# Nanobody variants against a bacterial YdhG-like domain-containing protein

Target sequence: MSTASPTIDEYLAKLPDASRMALRELLETIRATVPGMEERASRGVPFFRYRNRRVVGFGATARHLSFYIMEGEVLRTHAAELHGLDVSSTVIRFSSAKPLSRRLIRTLVLARIAEIDRALERSTSRSMSEKR

Starting nanobody: QVQLVESGGGLVQPGGSLRLSCAASGFTSSFVPMGWYRQAPGKQRELVARFYSDVYTVYADSVKGRFTISGDNAKNTVYLQMNSLKPEDTAVYYCNALYLSERRPGVESEYWGQGTQVTVSS

Here is the predicted structure of the unmutated complex.
Amino acid sequence: MSTASPTIDEYLAKLPDASRMALRELLETIRATVPGMEERASRGVPFFRYRNRRVVGFGATARHLSFYIMEGEVLRTHAAELHGLDVSSTVIRFSSAKPLSRRLIRTLVLARIAEIDRALERSTSRSMSEKR
Amino acid sequence: QVQLVESGGGLVQPGGSLRLSCAASGFTSSFVPMGWYRQAPGKQRELVARFYSDVYTVYADSVKGRFTISGDNAKNTVYLQMNSLKPEDTAVYYCNALYLSERRPGVESEYWGQGTQVTVSS
């Protein structure tokens, strides 16, 4: 039995107005940066996939909005660009009053895309070496 | 039909410069990351540079500061300016494009050019 997965638009529709508007702007920036990524909202967490890997995600909690990069090293390797932001190992926390800049979002999304590309290339090269 | 056509290779002396071009045709997407790989005899193909946008590019450590990748999205063309060339830059240089389908999210294809020879030698 197959059921439709929840959509990111359905997730947003349930949010308070300020959070919904802020996360819709984030969503639109992500879509414009890399058109054609797969969109998921599994387990109530909106996220994007590229080449079968997670790219970024986002959501709202009672206390803040979140921009997630759950896999990889982008938040660490781009720490200089994150100065002054509320960051942990996998999340940037923000608010509708202080949205993340479009330029920062584009940079982080593309950094994660490039990280995925490099990881897939290293995996292919290592496999070929092992066969020889 | 998607095609990638490289140009600009040739023979040059150490310290010289070359500019490679790669023109893509047959793409309808507004986002097609393009880049250059190279393969020297007896070595594995390696990434030289990739252009994601005018604000995000990637370089191999061995070419940083000497090579510059740039793109013209209106023409689906990527350029590699190679300065301060060294004999170890001698290789076949391949254009690469990664196409992400906007109509079928999650579907992607990879395309390669035929390659252009760059030879750096006295």

The site spans a target helix (R103 to E121), the V34–M37 loop and the region around Y50 and R51. Initially, the binder's CDR2 lies against the helix, with binder R50 forming salt bridges to target D117 and E121, while CDR1 and CDR3 meet the loop.

All structures and binding effects here are computed, not measured. Numbering is sequential along each chain and follows no antibody scheme. Each variant is compared with the parent sequence, the best design up to that point.

## Variant 1: L98D

Incorporating L98D is predicted to reduce affinity. The CDR3 leucine only grazes target Y50, R51 and D117. Aspartate forms a salt bridge with R51 but also sits near the negative D117, and repulsion may outweigh the gain. Binder Q44 also loses its hydrogen bond to target S129. The parent stays.

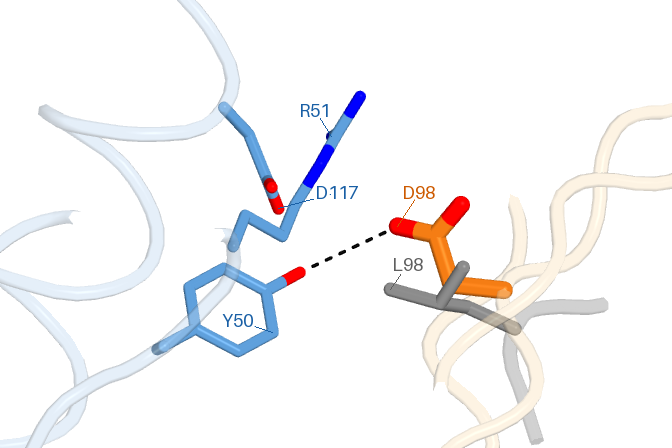
L98D beside target Y50, R51 and D117, with the old side chain gray, the new one orange and target residues blue. These views use one predicted model apiece and draw its polar contacts as dashes; the text follows the consensus of the predictions, so the two can differ.

## Variant 2: F31L

The F31L substitution enhances predicted affinity for the target. In CDR1, phenylalanine packs against target V34, P35 and L110, whereas leucine makes no lasting contact. Binder Q44, Y56 and L98 gain packing on target M128, A114 and R51, respectively, though Q44 and G106 lose hydrogen bonds. The smaller side chain may let the binder settle differently. F31L joins the parent sequence.

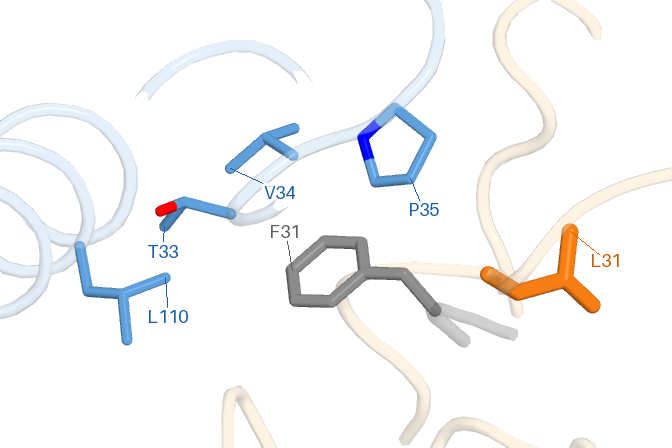
F31L with target T33, V34, P35 and L110.

## Variant 3: S30M/Y52R/P105T

The S30M/Y52R/P105T variant's predicted affinity decreases sharply, and no reliable complex is modelled. In the parent, binder Y52 packs on target L110, I113 and A114 and hydrogen-bonds to D117, P105 rests on target E38, and S30 brushes target P35. Arginine probably suits the mostly nonpolar helix patch poorly, but the three effects cannot be separated. None is kept.

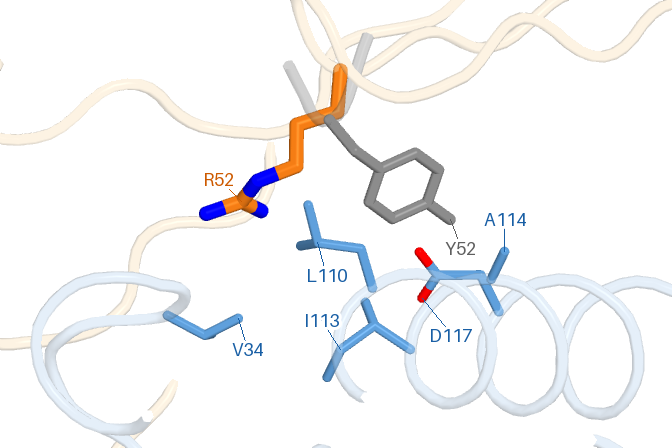
Y52R with target V34, L110, I113, A114 and D117.

## Variant 4: S30I

For S30I, the predicted verdict is a severely impaired binder. The CDR1 serine hardly reaches target P35, yet isoleucine alone leaves no dependable binding pose. Lost contacts cannot explain this; a branched, nonpolar side chain may disturb the loop's shape. Serine stays.

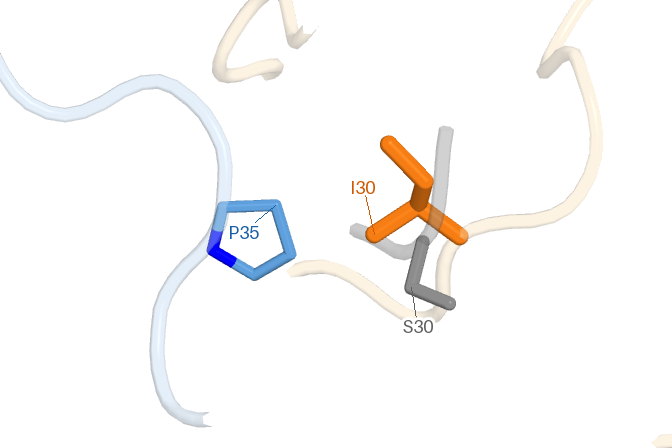
S30I near target P35.

## Variant 5: L98M/L100F/E102R

Where L98M/L100F/E102R is made, modelled affinity is preserved. In CDR3, methionine keeps the contact with target R51 but drops Y50, and phenylalanine keeps G36 and Y50 but drops M37. Position 102 goes from packing on target G36 to skimming P35, while binder P33 gains target Y50. Retaining nonpolar side chains at 98 and 100 may explain the tolerance. The parent is unchanged.

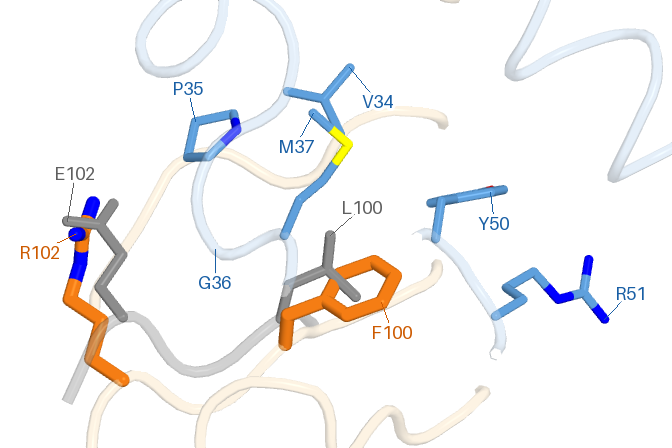
L100F and E102R with target V34–M37, Y50 and R51.

## Variant 6: V55I

In a word, the prediction for V55I is better. The CDR2 valine has no stable contact, while isoleucine, one carbon larger, packs on target R106 and L110. That extra reach onto the helix probably outweighs the packing lost between binder Q44 and target M128, and binder E102 and target G36. V55I is carried forward.

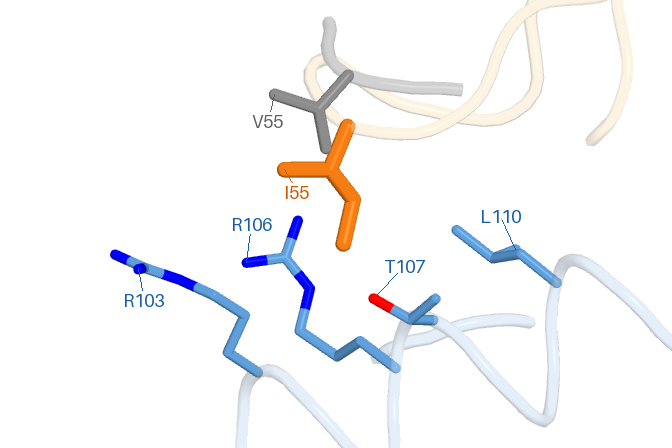
V55I with target R103, R106, T107 and L110.

## Variant 7: S30R/P33K/Y52E

Incorporating S30R/P33K/Y52E is expected to reduce affinity greatly, with no credible pose emerging. In the parent, S30 has no regular contact and P33 only grazes target Y50 and D117. Glutamate at 52 removes the ring that covers the helix and would bring negative charge near target D117. That is a plausible cause, but either CDR1 replacement could contribute. The parent stays.

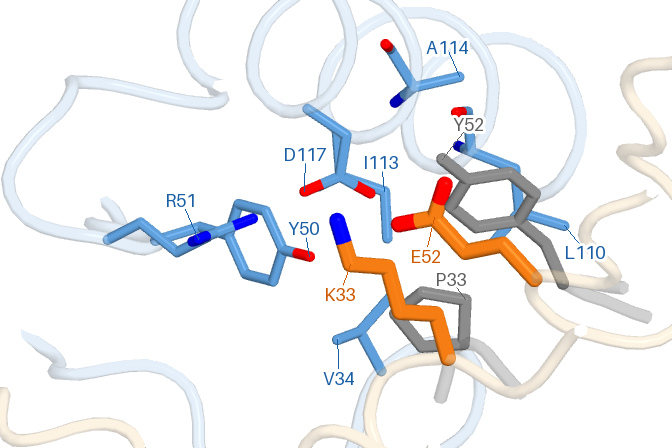
Y52E and P33K, laid onto the parent's pose, with target Y50, R51, L110, I113, A114 and D117.

## Variant 8: P33A/I55V/E102A

The P33A/I55V/E102A combination greatly reduces predicted affinity. Valine only brushes the helix where isoleucine packs on target R106 and L110. Neither alanine holds a contact, so E102's packing on target P35 goes. Binder L98 also leaves target Y50 and R51, although V32 gains Y50 and G106 bonds to target G36. Undoing V55I probably accounts for part of the drop. The variant is set aside.

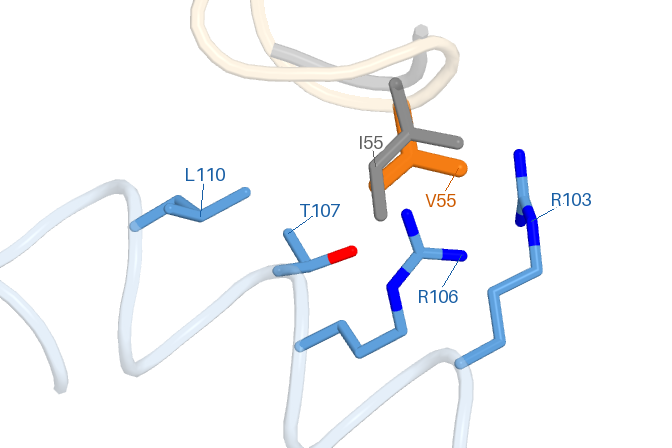
I55V with target R103, R106, T107 and L110.

## Variant 9: S30G

The S30G variant's computed affinity decreases. Neither serine nor glycine contacts the target steadily, so the interface offers no explanation. Since both isoleucine and glycine fare worse, serine may help hold CDR1 in shape. It is retained.

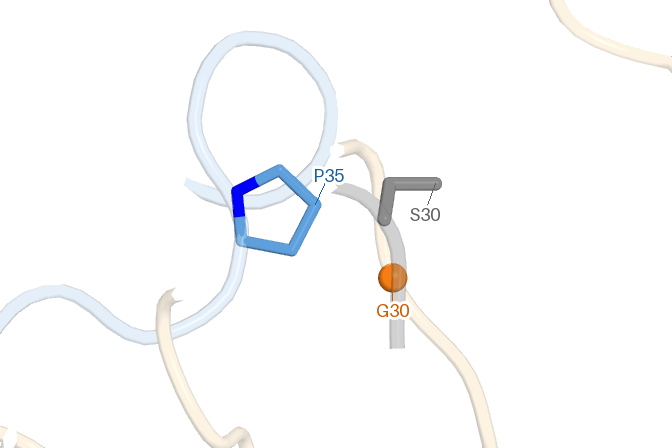
S30G near target P35.

## Variant 10: D54E/Y99F/E108V

For D54E/Y99F/E108V, the predicted verdict is an improved binder. Valine at 108 packs on target Y50 as well as R51, which glutamate already touches. Binder G106 gains backbone hydrogen bonds to target G36 and R51, and V32 gains Y50.

Meanwhile, position 54 loses its salt bridge to target R106, I55 leaves target L110, and L98 leaves Y50 and R51. Position 99 has no steady contact either way. A better-seated CDR3 may explain the gain, though no replacement is isolated. All three enter the parent sequence.

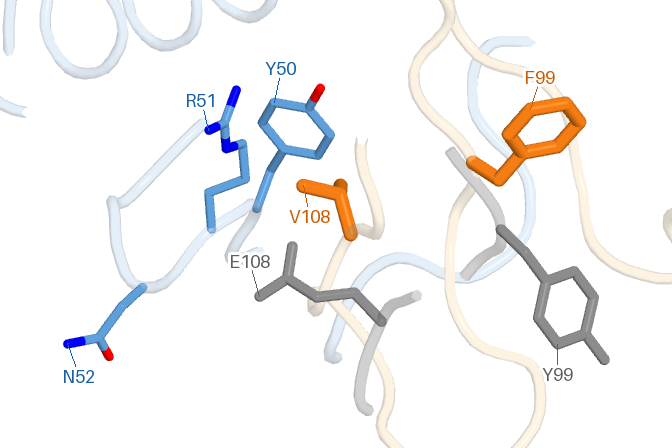
E108V and Y99F with target Y50, R51 and N52.

## Variant 11: S29F/P33A/L100F

With S29F/P33A/L100F, predicted affinity holds level. Phenylalanine at 100 extends leucine's packing on target G36 and Y50 to V34, P35 and M37. Position 29 stays out of contact, and alanine loses P33's faint touch on target D117. The wider footprint brings no net benefit in this combination, so the parent stays.

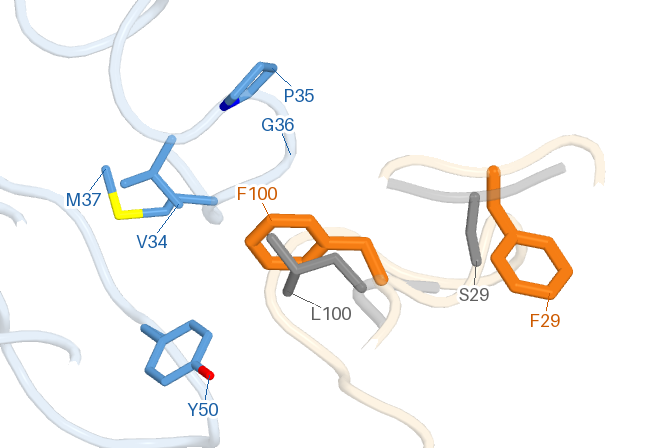
L100F and S29F with target V34–M37 and Y50.

## Variant 12: R103N

The prediction for R103N comes down to one word: neutral. This CDR3 arginine scarcely meets target M1, and asparagine has no lasting contact, suggesting that the charge matters little. Binder Y37 loses its hydrogen bond to target E121 without evident cost. The replacement is not adopted.

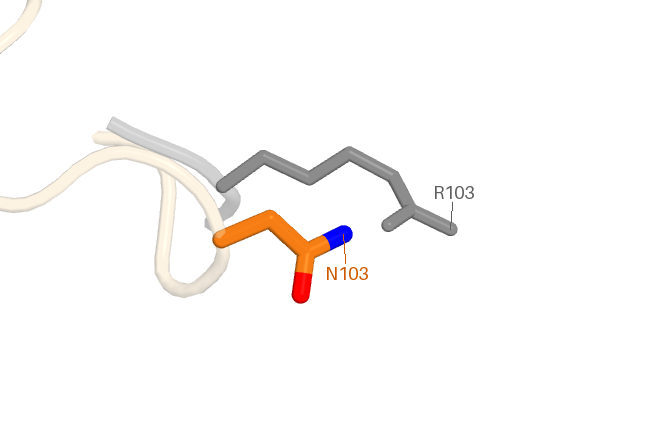
R103N, with no target residue close enough to draw.

## Variant 13: L100I/E110F/Y111E

Incorporating L100I/E110F/Y111E is not expected to alter affinity appreciably. Isoleucine packs on target G36 and Y50 just as leucine does, consistent with their similar size and chemistry. At binder position 110, phenylalanine adds packing on target R51, while position 111 remains out of contact. The parent is kept.

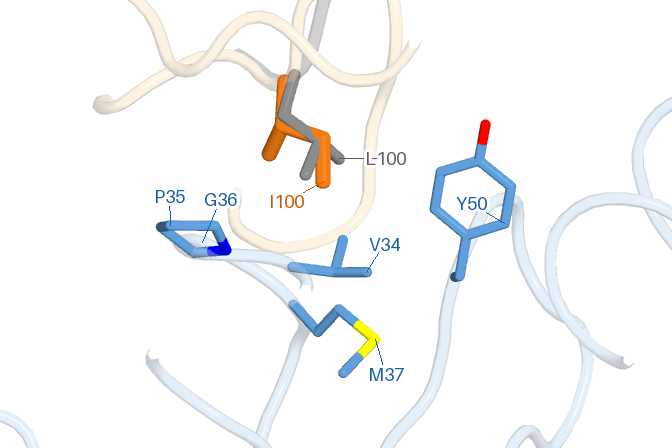
L100I with target V34–M37 and Y50.

## Variant 14: Y52S/E102L/E110D

The Y52S/E102L/E110D combination sharply reduces predicted affinity and yields no trustworthy pose. Binder E102 and E110 have no steady contacts in the parent, which points toward Y52S without proving it responsible. Serine keeps a hydroxyl but is probably too short to cover target L110, I113 and A114 or reach D117. The parent stays.

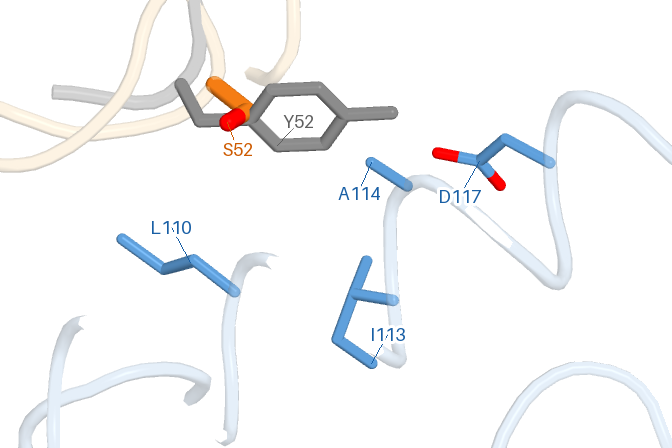
Y52S, laid onto the parent's pose, with target L110, I113, A114 and D117.

## Variant 15: S53I

The S53I variant's modelled affinity decreases steeply. The CDR2 serine grazes target L110; isoleucine also grazes T33 and R106 without packing firmly, and binder V32 loses target Y50. Added bulk beside binder Y52 may shift the binder's seating. Serine is retained.

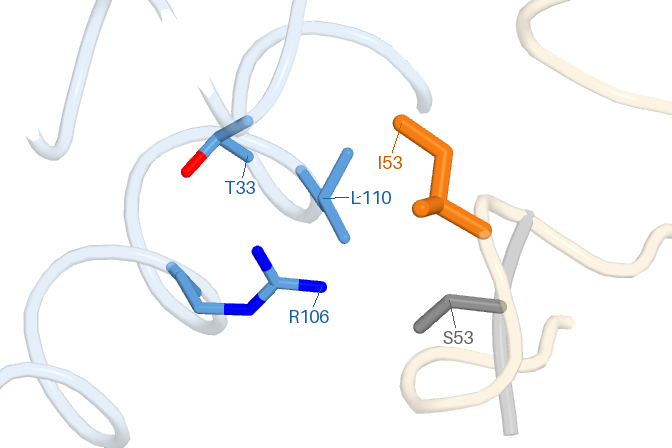
S53I with target T33, R106 and L110.

## Variant 16: E110Q

For E110Q, the predicted verdict is an equivalent binder. Neither side chain at this CDR3 position contacts the target consistently, which probably explains why removing the charge makes little difference. The parent is unchanged.

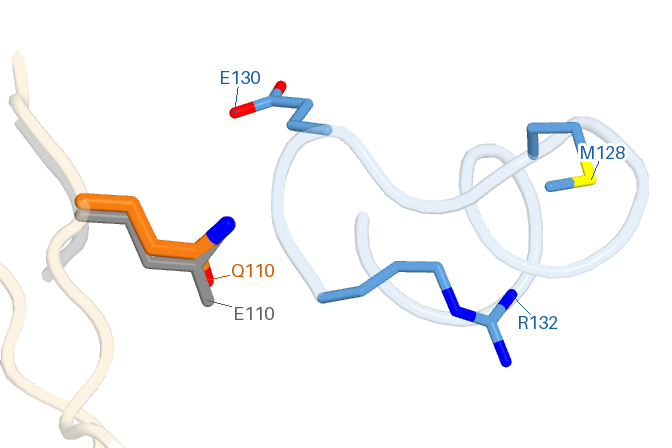
E110Q with target M128, E130 and R132.

## Final design

The best design is variant 10, carrying F31L/D54E/V55I/Y99F/E108V. Its interface is modelled confidently, and it is predicted to bind far better than the starting nanobody.

Final sequence: QVQLVESGGGLVQPGGSLRLSCAASGFTSSLVPMGWYRQAPGKQRELVARFYSEIYTVYADSVKGRFTISGDNAKNTVYLQMNSLKPEDTAVYYCNALFLSERRPGVVSEYWGQGTQVTVSS

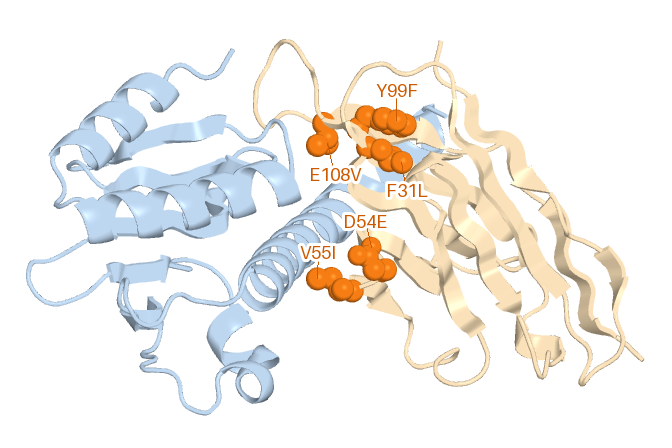
The final complex, with the target pale blue, the binder pale orange and side chains that differ from the start as orange spheres.

## What the target wants

On the target helix, the predictions favor tyrosine at binder position 52, covering L110, I113 and A114 and hydrogen-bonding to D117. Binder Y56 packs on target L110 and A111, and isoleucine at 55 reaches R106. Binder R50 and Y37 supply a salt bridge and a hydrogen bond to target E121.

Around target G36, Y50 and R51, they favor nonpolar packing from binder V32, V108 and position 100, where leucine, isoleucine and phenylalanine all appear acceptable. Binder G106 adds backbone hydrogen bonds, and P105 rests on target M1, S2 and E38.

Leucine is favored over phenylalanine at binder position 31, and serine at 30 and 53 despite minimal contact. The predictions argue against aspartate at 98, near target D117, and against replacing Y52, although that is only tested alongside other changes. Extra contacts alone do not ensure better predicted binding.